User: What is the target?

Advisor: It is MoaD from Acidiphilium, the small sulfur-carrying subunit of molybdopterin synthase.

User: The binder is a 124-residue nanobody, and both chains are numbered sequentially, with no antibody numbering scheme.

Target sequence: MKILYFAWLRERIGHAEDTIDPPDSVTTIGEMTEYLAGLSPAHQRAFANRDAIKTALDQVFAPPETPLGDARELAYFPPFTGG

Starting nanobody: QVQLVESGGGLVQAGGSLKVSCAASGRGFDLLMMAWFRQAPGKEREFVSGINVVGETDYADSVKGRFTISRDNTKNTVSLQMDSLKPEDTAVYYCAASKGVLSTRISVSEVDYWGQGTQVTVSS

Predicted starting complex, target first:
Amino acid sequence: MKILYFAWLRERIGHAEDTIDPPDSVTTIGEMTEYLAGLSPAHQRAFANRDAIKTALDQVFAPPETPLGDARELAYFPPFTGG
Amino acid sequence: QVQLVESGGGLVQAGGSLKVSCAASGRGFDLLMMAWFRQAPGKEREFVSGINVVGETDYADSVKGRFTISRDNTKNTVSLQMDSLKPEDTAVYYCAASKGVLSTRISVSEVDYWGQGTQVTVSS
Repeated sequence: MKILYFAWLRERIGHAEDTIDPPDSVTTIGEMTEYLAGLSPAHQRAFANRDAIKTALDQVFAPPETPLGDARELAYFPPFTGG
Repeated sequence: QVQLVESGGGLVQAGGSLKVSCAASGRGFDLLMMAWFRQAPGKEREFVSGINVVGETDYADSVKGRFTISRDNTKNTVSLQMDSLKPEDTAVYYCAASKGVLSTRISVSEVDYWGQGTQVTVSS
């Protein structure tokens, strides 16, 4: 599964994507977020405030309880607040 | 359901400027990728510009450097500022939205919601 990071998440993590083969225990977006937060100190800091982060599964918005299923990509992005 | 209504079209002389705007009604504008398409007489509808949910943008080569897309999530609007207009920019301009939230460029088949269009006419 490809993991994509956008905006300040990309900057804090230091790269735009990860390729992850999740363990069998990771079945939802929320469980993947917990798994990713443990990958490095940069991931831990980037995911510290999950309420500020939205997710899209195969480019379509999906909340944390959504099963990963057969999805090919999971994207993490903040709300846009620019003018 | 989201409804899109364009405004701001009109007649302008070549070299001039015009701003078209699109107002979205309904919920979830902040979770839509927004785009502008245009269709000149006798031609197919073509992508002009897009802006995704994080504010990243893309432009057709023919308008790059002259057109600027922006969005305002507090007013539920997307706008296209068109500078240095040429007669070949004459078209009906359509507001478009896609549930592909992180895309900056989409095809006609990827559009989920269309506006009815606003005419822009550039005279020489």

Where is the site?

Advisor: It spans the target's strand residues Phe6, Lys54, Ala56, Ala75 and Phe77, loop residues Gln59, Val60, Phe61, Pro78 and Phe80, and Arg10 in a helix. All structures and binding changes here are computed, with none measured.

User: The binder's Val54, in CDR2, rests against the target's Phe77. How would binding shift with glutamine in place of Val54?

Advisor: It would probably weaken sharply. No reliable pose emerges, so the new contacts are unknown, but a longer, polar side chain likely suits this aromatic surface poorly. The starting design remains the running best.

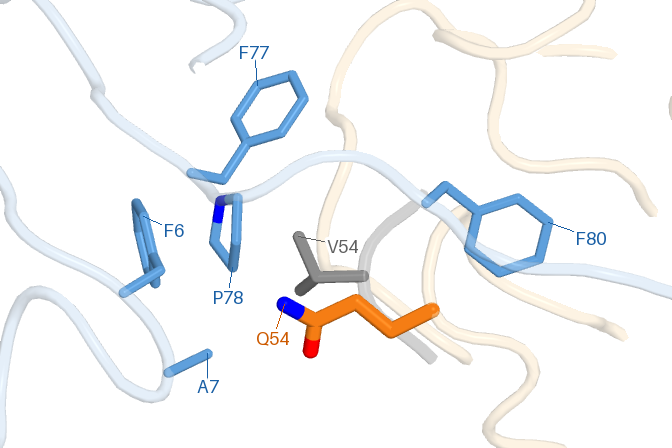
Glutamine in place of Val54 near the target's Phe6, Phe77 and Phe80, with the old side chain gray, the new one orange and target residues blue. The close-ups each come from a single predicted structure, whose polar contacts are dashed; the text follows the consensus of the predictions, so the two can differ.

User: Gly100, in the binder's CDR3, only grazes the target's Gln59. Does asparagine in place of Gly100 cost us anything?

Advisor: No, predicted binding holds about level. Asparagine brushes the target's Gln59 and Val60 without settling against either. There seems to be room for a side chain, but this one adds little and is not kept.

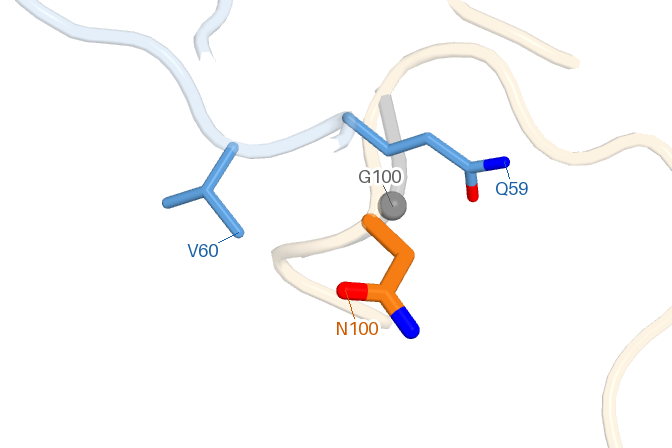
Asparagine in place of Gly100, with the target's Gln59 and Val60.

User: Leu102, in CDR3, lies against the target's Phe6 and Phe77. Does phenylalanine in place of Leu102 make this a better binder?

Advisor: No, it is predicted to be much the same. The ring keeps both partners and reaches the target's Ala56, Gln59 and Ala75. The binder's Leu31 also gains contact with Phe77, and its Val53 a backbone hydrogen bond with Phe80. However, the binder loses the salt bridge from Glu56 to Arg10, the packing of Val101 on Phe77 and the hydrogen bond from Ser103 to Gln59. Gains and losses apparently cancel, and leucine stays.

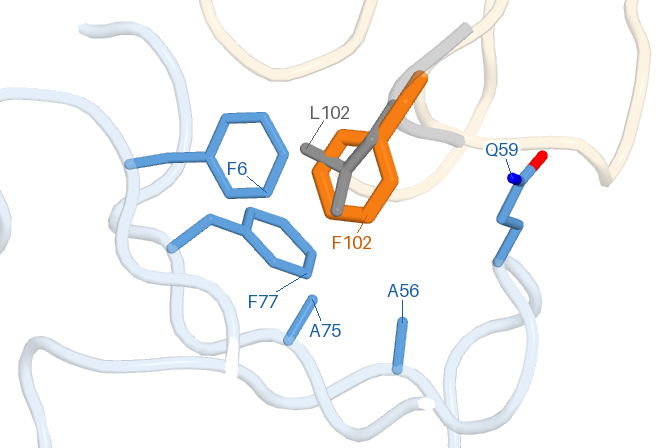
Phenylalanine in place of Leu102, with the target's Phe6, Ala56, Gln59, Ala75 and Phe77.

User: Back to the binder's Val54 and its contact with the target's Phe77. In which direction does phenylalanine in place of Val54 push binding?

Advisor: Steeply downward, in the prediction, and the complex cannot be placed with confidence. Since a hydrophobic ring fares as badly as glutamine, valine's compact shape may matter as much as its greasiness.

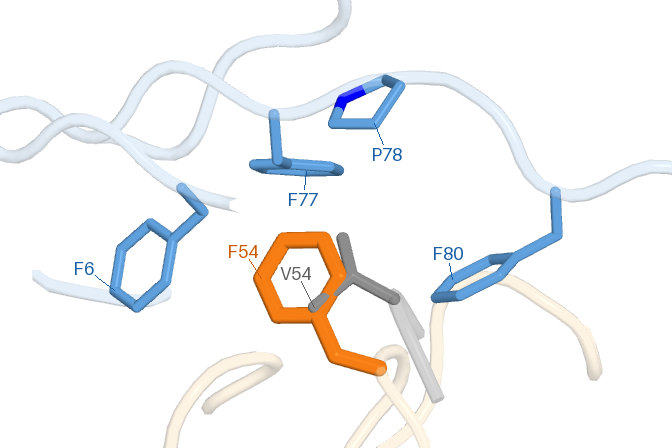
Phenylalanine in place of Val54, with the target's Phe6, Phe77, Pro78 and Phe80.

User: What happens if we go with glycine in place of Leu102, the binder residue touching the target's Phe6 and Phe77?

Advisor: Predicted binding gets much weaker, with no dependable pose. Glycine removes the side chain that covers those two rings, and it may loosen CDR3 as well.

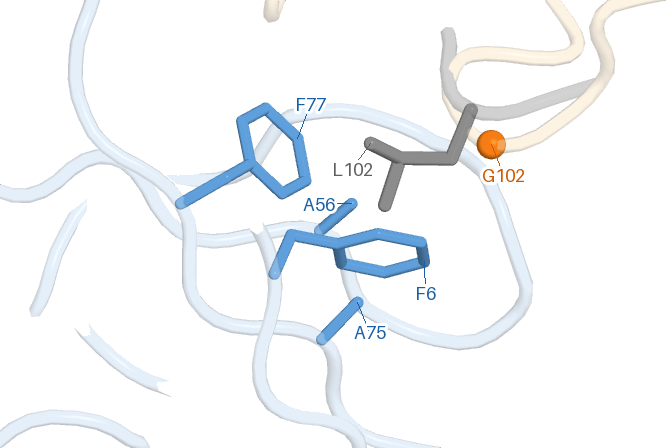
Glycine in place of Leu102, with the target's Phe6, Ala56, Ala75 and Phe77.

User: Gly55, in CDR2, makes only glancing contact with the target's Phe80. How would binding shift with tryptophan in place of Gly55?

Advisor: It would likely weaken. The pose is too uncertain to show why. Tryptophan may be too bulky here, or the loop may need a backbone bend that glycine adopts more easily.

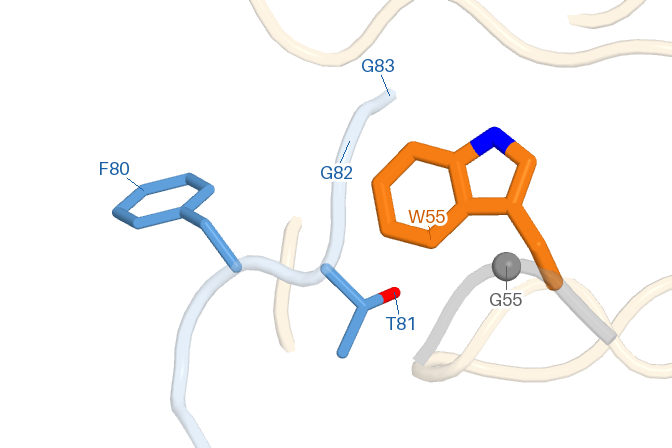
Tryptophan in place of Gly55, with the target's Phe80, Thr81, Gly82 and Gly83.

User: Does proline in place of Val54, beside the target's Phe77, cost us anything?

Advisor: Yes, the prediction loses binding, though less than with glutamine or phenylalanine. There is no trustworthy pose. Proline is near valine in size, which may soften the loss, but it constrains the backbone and lacks valine's branching.

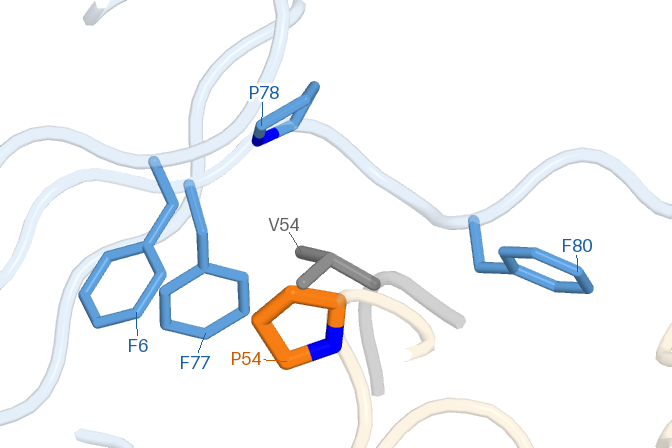
Proline in place of Val54, with the target's Phe6, Phe77, Pro78 and Phe80.

User: The binder's Glu56, in CDR2, forms a salt bridge with the target's Arg10. Does proline in place of Glu56 make a better binder?

Advisor: No, a far worse one by prediction, with no convincing docked arrangement. Proline both removes the charge and restricts the backbone, so the loss cannot be pinned on the salt bridge alone.

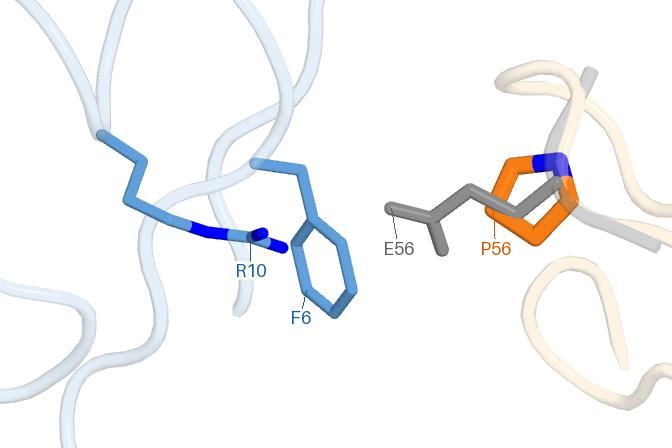
Proline in place of Glu56, with the target's Phe6 and Arg10.

User: In which direction does methionine in place of Leu102, against the target's Phe6 and Phe77, push binding?

Advisor: Downward, as computed, and the pose is unresolved. Methionine is hydrophobic but slender and flexible. Given that leucine and phenylalanine both serve, this spot probably prefers a broader, firmer side chain.

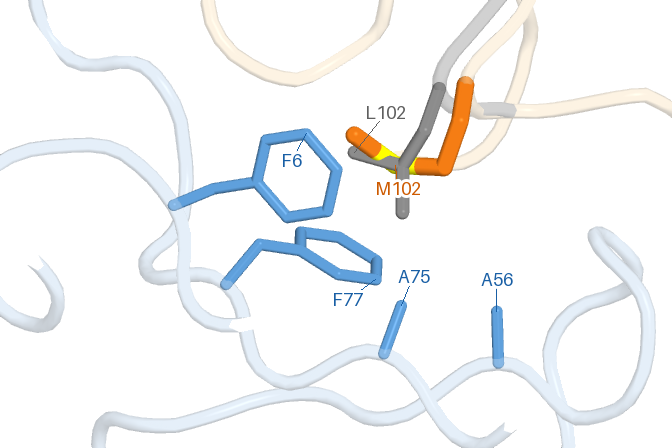
Methionine in place of Leu102, with the target's Phe6, Ala56, Ala75 and Phe77.

User: Leu31, in the binder's CDR1, sits against the target's Lys54 and Phe61. What happens if we go with proline in place of Leu31?

Advisor: Modelled binding falls a long way, and no firm pose is found. Proline probably lacks the reach to touch both residues, and it could also distort CDR1.

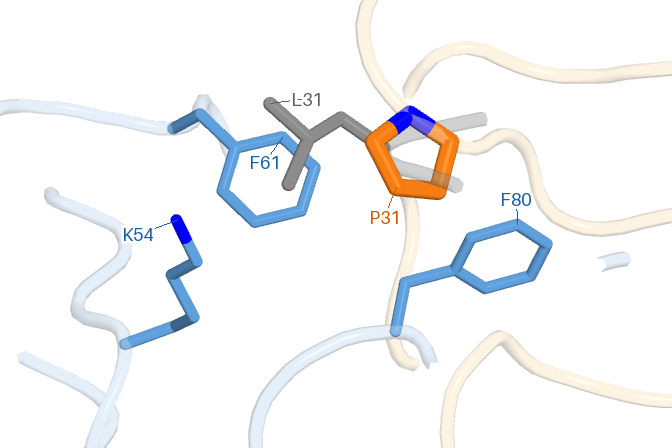
Proline in place of Leu31, with the target's Lys54, Phe61 and Phe80.

User: How would binding shift with methionine in place of Leu31, at those same contacts with the target's Lys54 and Phe61?

Advisor: It would probably weaken, though less than with proline. With no reliable structure, I can only infer that leucine's branched end fits against the ring and the lysine's carbon chain better than an unbranched side chain does.

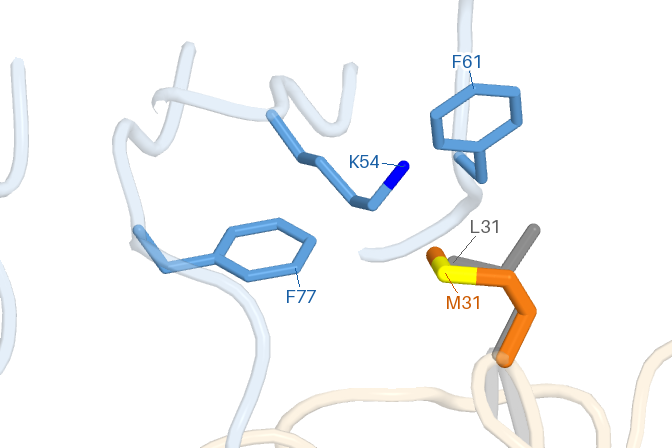
Methionine in place of Leu31, with the target's Lys54, Phe61 and Phe77.

User: Val101, in CDR3, touches the target's Phe77 and makes a backbone-to-backbone hydrogen bond with its Gln59. Does proline in place of Val101 cost us anything?

Advisor: Yes, a great deal of predicted binding, and the pose becomes uncertain. Proline has no backbone NH to donate and limits the loop's shape, either of which could disrupt the pairing with Gln59.

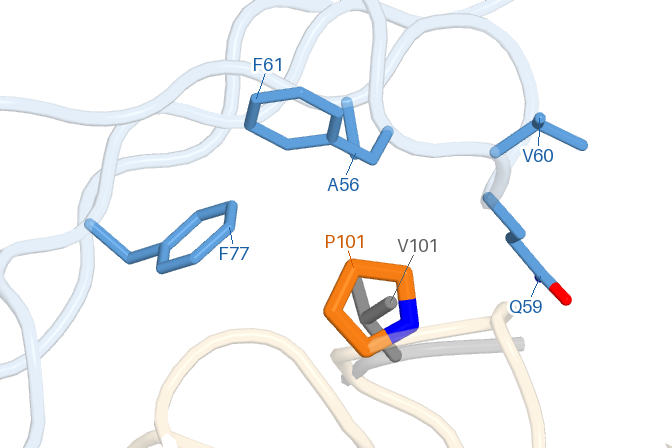
Proline in place of Val101, with the target's Ala56, Gln59, Val60, Phe61 and Phe77.

User: Lys99, in CDR3, just skims the target's Gln59 and Val60. Does glutamate in place of Lys99 make a better binder?

Advisor: No, the prediction is essentially unchanged. Glutamate skims the same two residues. Tolerating a charge reversal suggests that this position lies at the fringe of the interface. The starting design is still the running best.

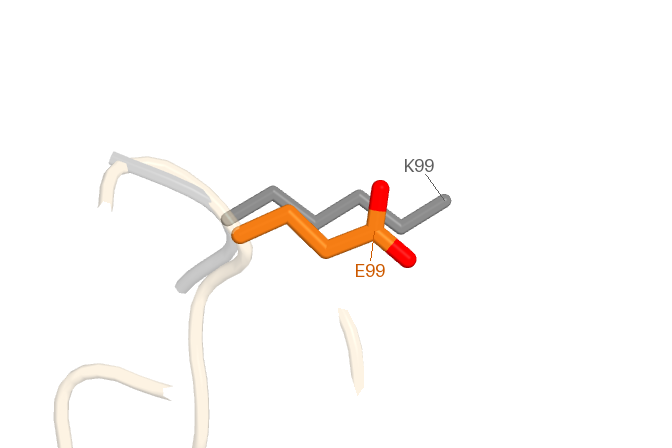
Glutamate in place of Lys99, with no target residue near enough to be drawn.

User: Ser103, in CDR3, hydrogen-bonds to the target's Gln59. In which direction does arginine in place of Ser103 push binding?

Advisor: Upward, according to the prediction. Arginine lies against Gln59, although the hydrogen bond is absent from this model. Its long side chain probably covers more of the glutamine than serine can. This variant becomes the running best.

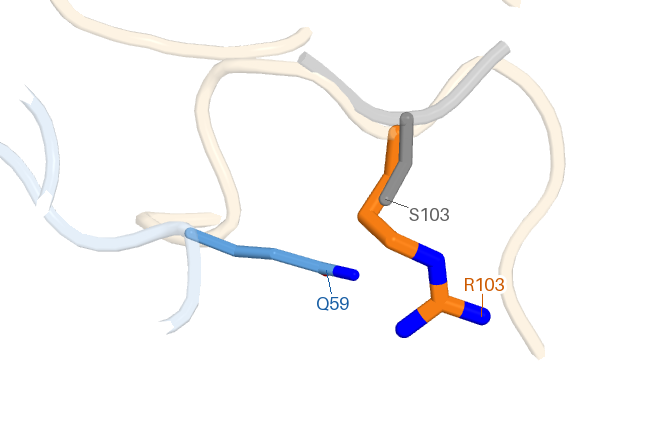
Arginine in place of Ser103, with the target's Gln59.

User: With Arg103 on board, what happens if we go with phenylalanine in place of Leu31, which touches the target's Lys54 and Phe61?

Advisor: Binding is expected to get weaker. The ring keeps contact with Phe61 but loses Lys54. Together with proline and methionine, this suggests that leucine's particular shape is what lets it span the two. Leucine stays.

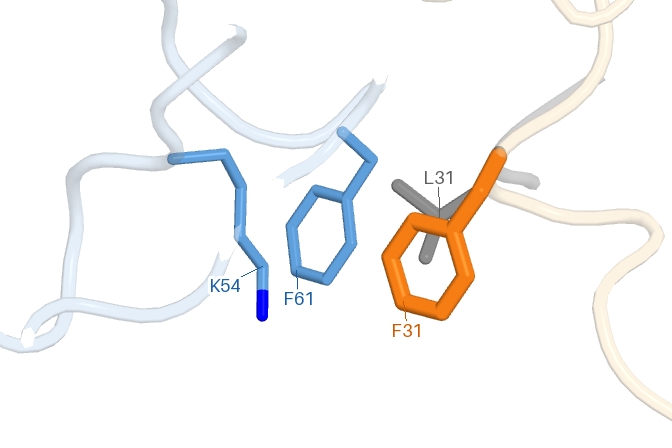
Phenylalanine in place of Leu31, with the target's Lys54 and Phe61.

User: The binder's Gly100 still has only a faint contact with the target's Gln59. How would binding shift with leucine in place of Gly100?

Advisor: It would probably strengthen greatly. Leucine packs against Gln59, and the binder's Leu31 now also reaches the target's Phe77. A nonpolar side chain may cover the glutamine's carbon chain and seat the binder more snugly. Asparagine made little difference here, though that variant lacked Arg103. The running best now carries Leu100 and Arg103.

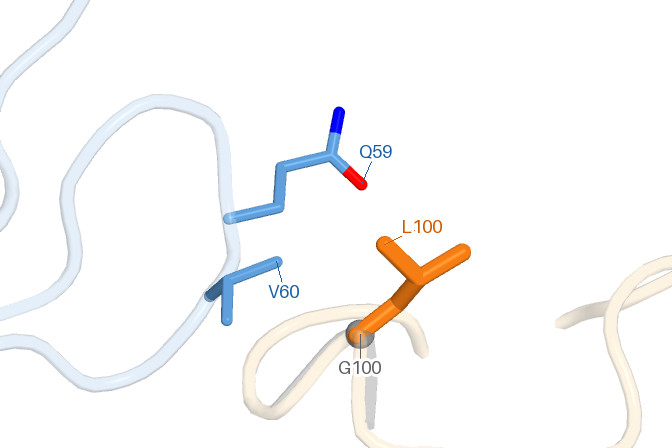
Leucine in place of Gly100, with the target's Gln59 and Val60.

User: In this background, Leu102 still contacts the target's Phe6 and Phe77. Does glycine in place of Leu102 cost us anything now?

Advisor: Yes, the predicted loss is again large, and no credible pose remains. The gains at the binder's positions 100 and 103 apparently cannot make up for leaving those rings uncovered.

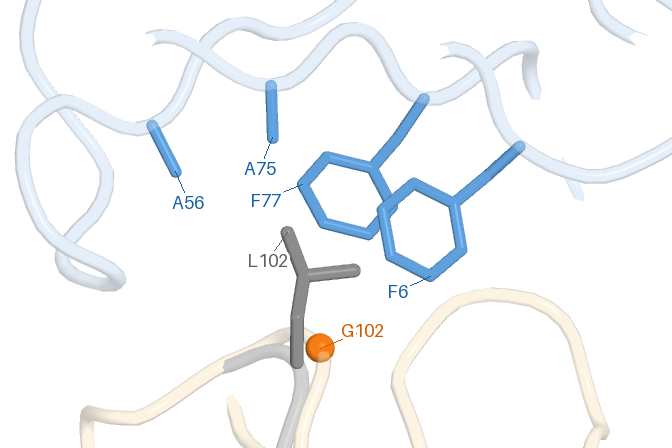
Glycine in place of Leu102, shown with the target's Phe6, Ala56, Ala75 and Phe77.

User: Val53, in CDR2, also rests on the target's Phe77. Does isoleucine in place of Val53 make a better binder?

Advisor: No, a much worse one in the prediction. Isoleucine still touches Phe77, but the binder's Leu31 and Val101 lose that ring, and its Val54 loses a contact that the running best makes with the target's Phe6. One extra carbon seems enough to prop a tight interface apart, so valine stays.

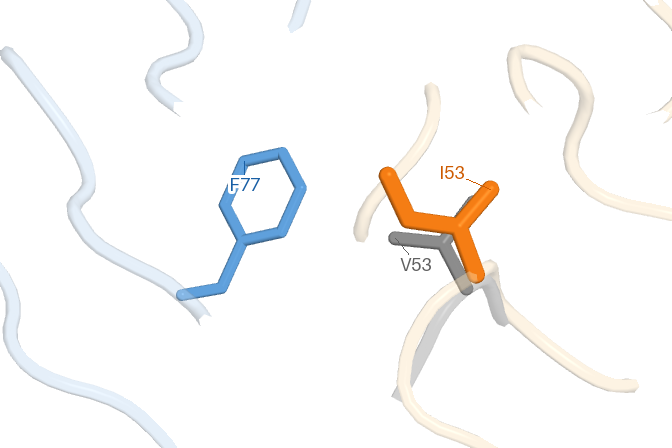
Isoleucine in place of Val53, with the target's Phe77.

User: In the running best, Arg103 both packs against the target's Gln59 and hydrogen-bonds to it. In which direction does serine in place of Arg103 push binding?

Advisor: Downward, the prediction says. Serine keeps a hydrogen bond to Gln59 but gives up the packing, and the binder's Leu31 loses the target's Phe77. This suggests that arginine's extra contact surface still matters alongside Leu100, so it is retained.

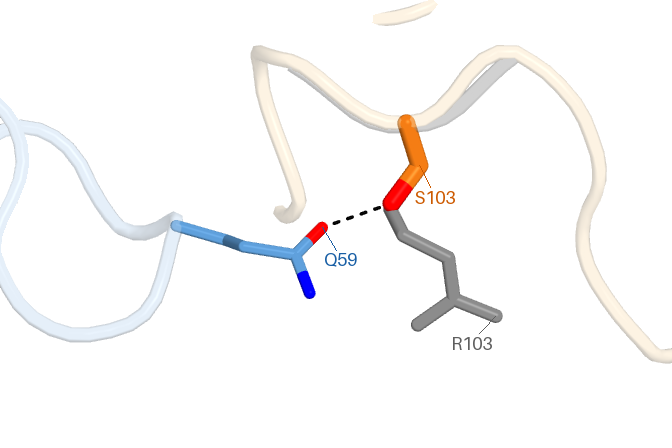
Serine in place of Arg103, with the target's Gln59.

User: Which design comes out best overall?

Advisor: The one with two mutations, leucine in place of Gly100 and arginine in place of Ser103. It is predicted to bind far better than the start, with moderate confidence in the modelled interface.

Final sequence: QVQLVESGGGLVQAGGSLKVSCAASGRGFDLLMMAWFRQAPGKEREFVSGINVVGETDYADSVKGRFTISRDNTKNTVSLQMDSLKPEDTAVYYCAASKLVLRTRISVSEVDYWGQGTQVTVSS

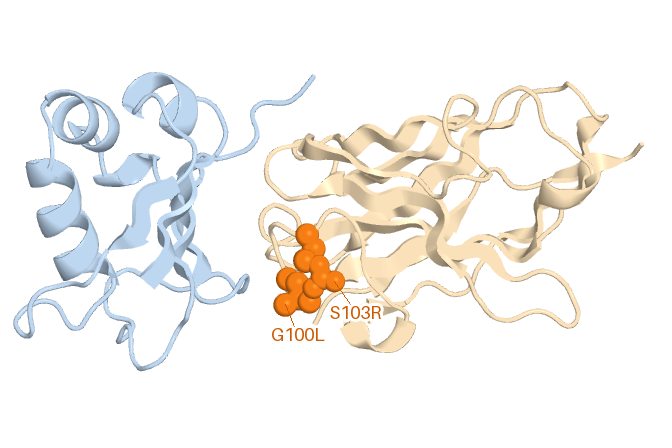
The whole final complex, with the target pale blue, the binder pale orange and the side chains that differ from the start as orange spheres.

User: So what does this target want from a binder?

Advisor: The predictions favor closely fitted hydrophobic side chains around the target's Phe77, which the binder's Leu31, Val53, Val54, Val101 and Leu102 all touch. They prefer compact valines at 53 and 54, and leucine at 31, where it also spans the target's Lys54 and Phe61. Position 102 needs leucine or phenylalanine to cover the target's Phe6 and Phe77.

The predicted gains come around the target's Gln59, with the binder's Leu100 packed against it, Val101 paired with its backbone and Arg103 adding both packing and a hydrogen bond. At the edges, the binder's position 99 accepts either charge, and its framework Arg71 rests on the target's Phe80, a contact no variant tests directly. The binder's Glu56 ends up against Phe6 without its salt bridge to Arg10, so that charge pair may be dispensable.

On the binder, the predictions argue against larger side chains at 53 and 54, tryptophan at 55, methionine or phenylalanine at 31, glycine or methionine at 102, and proline at 31, 54, 56 or 101.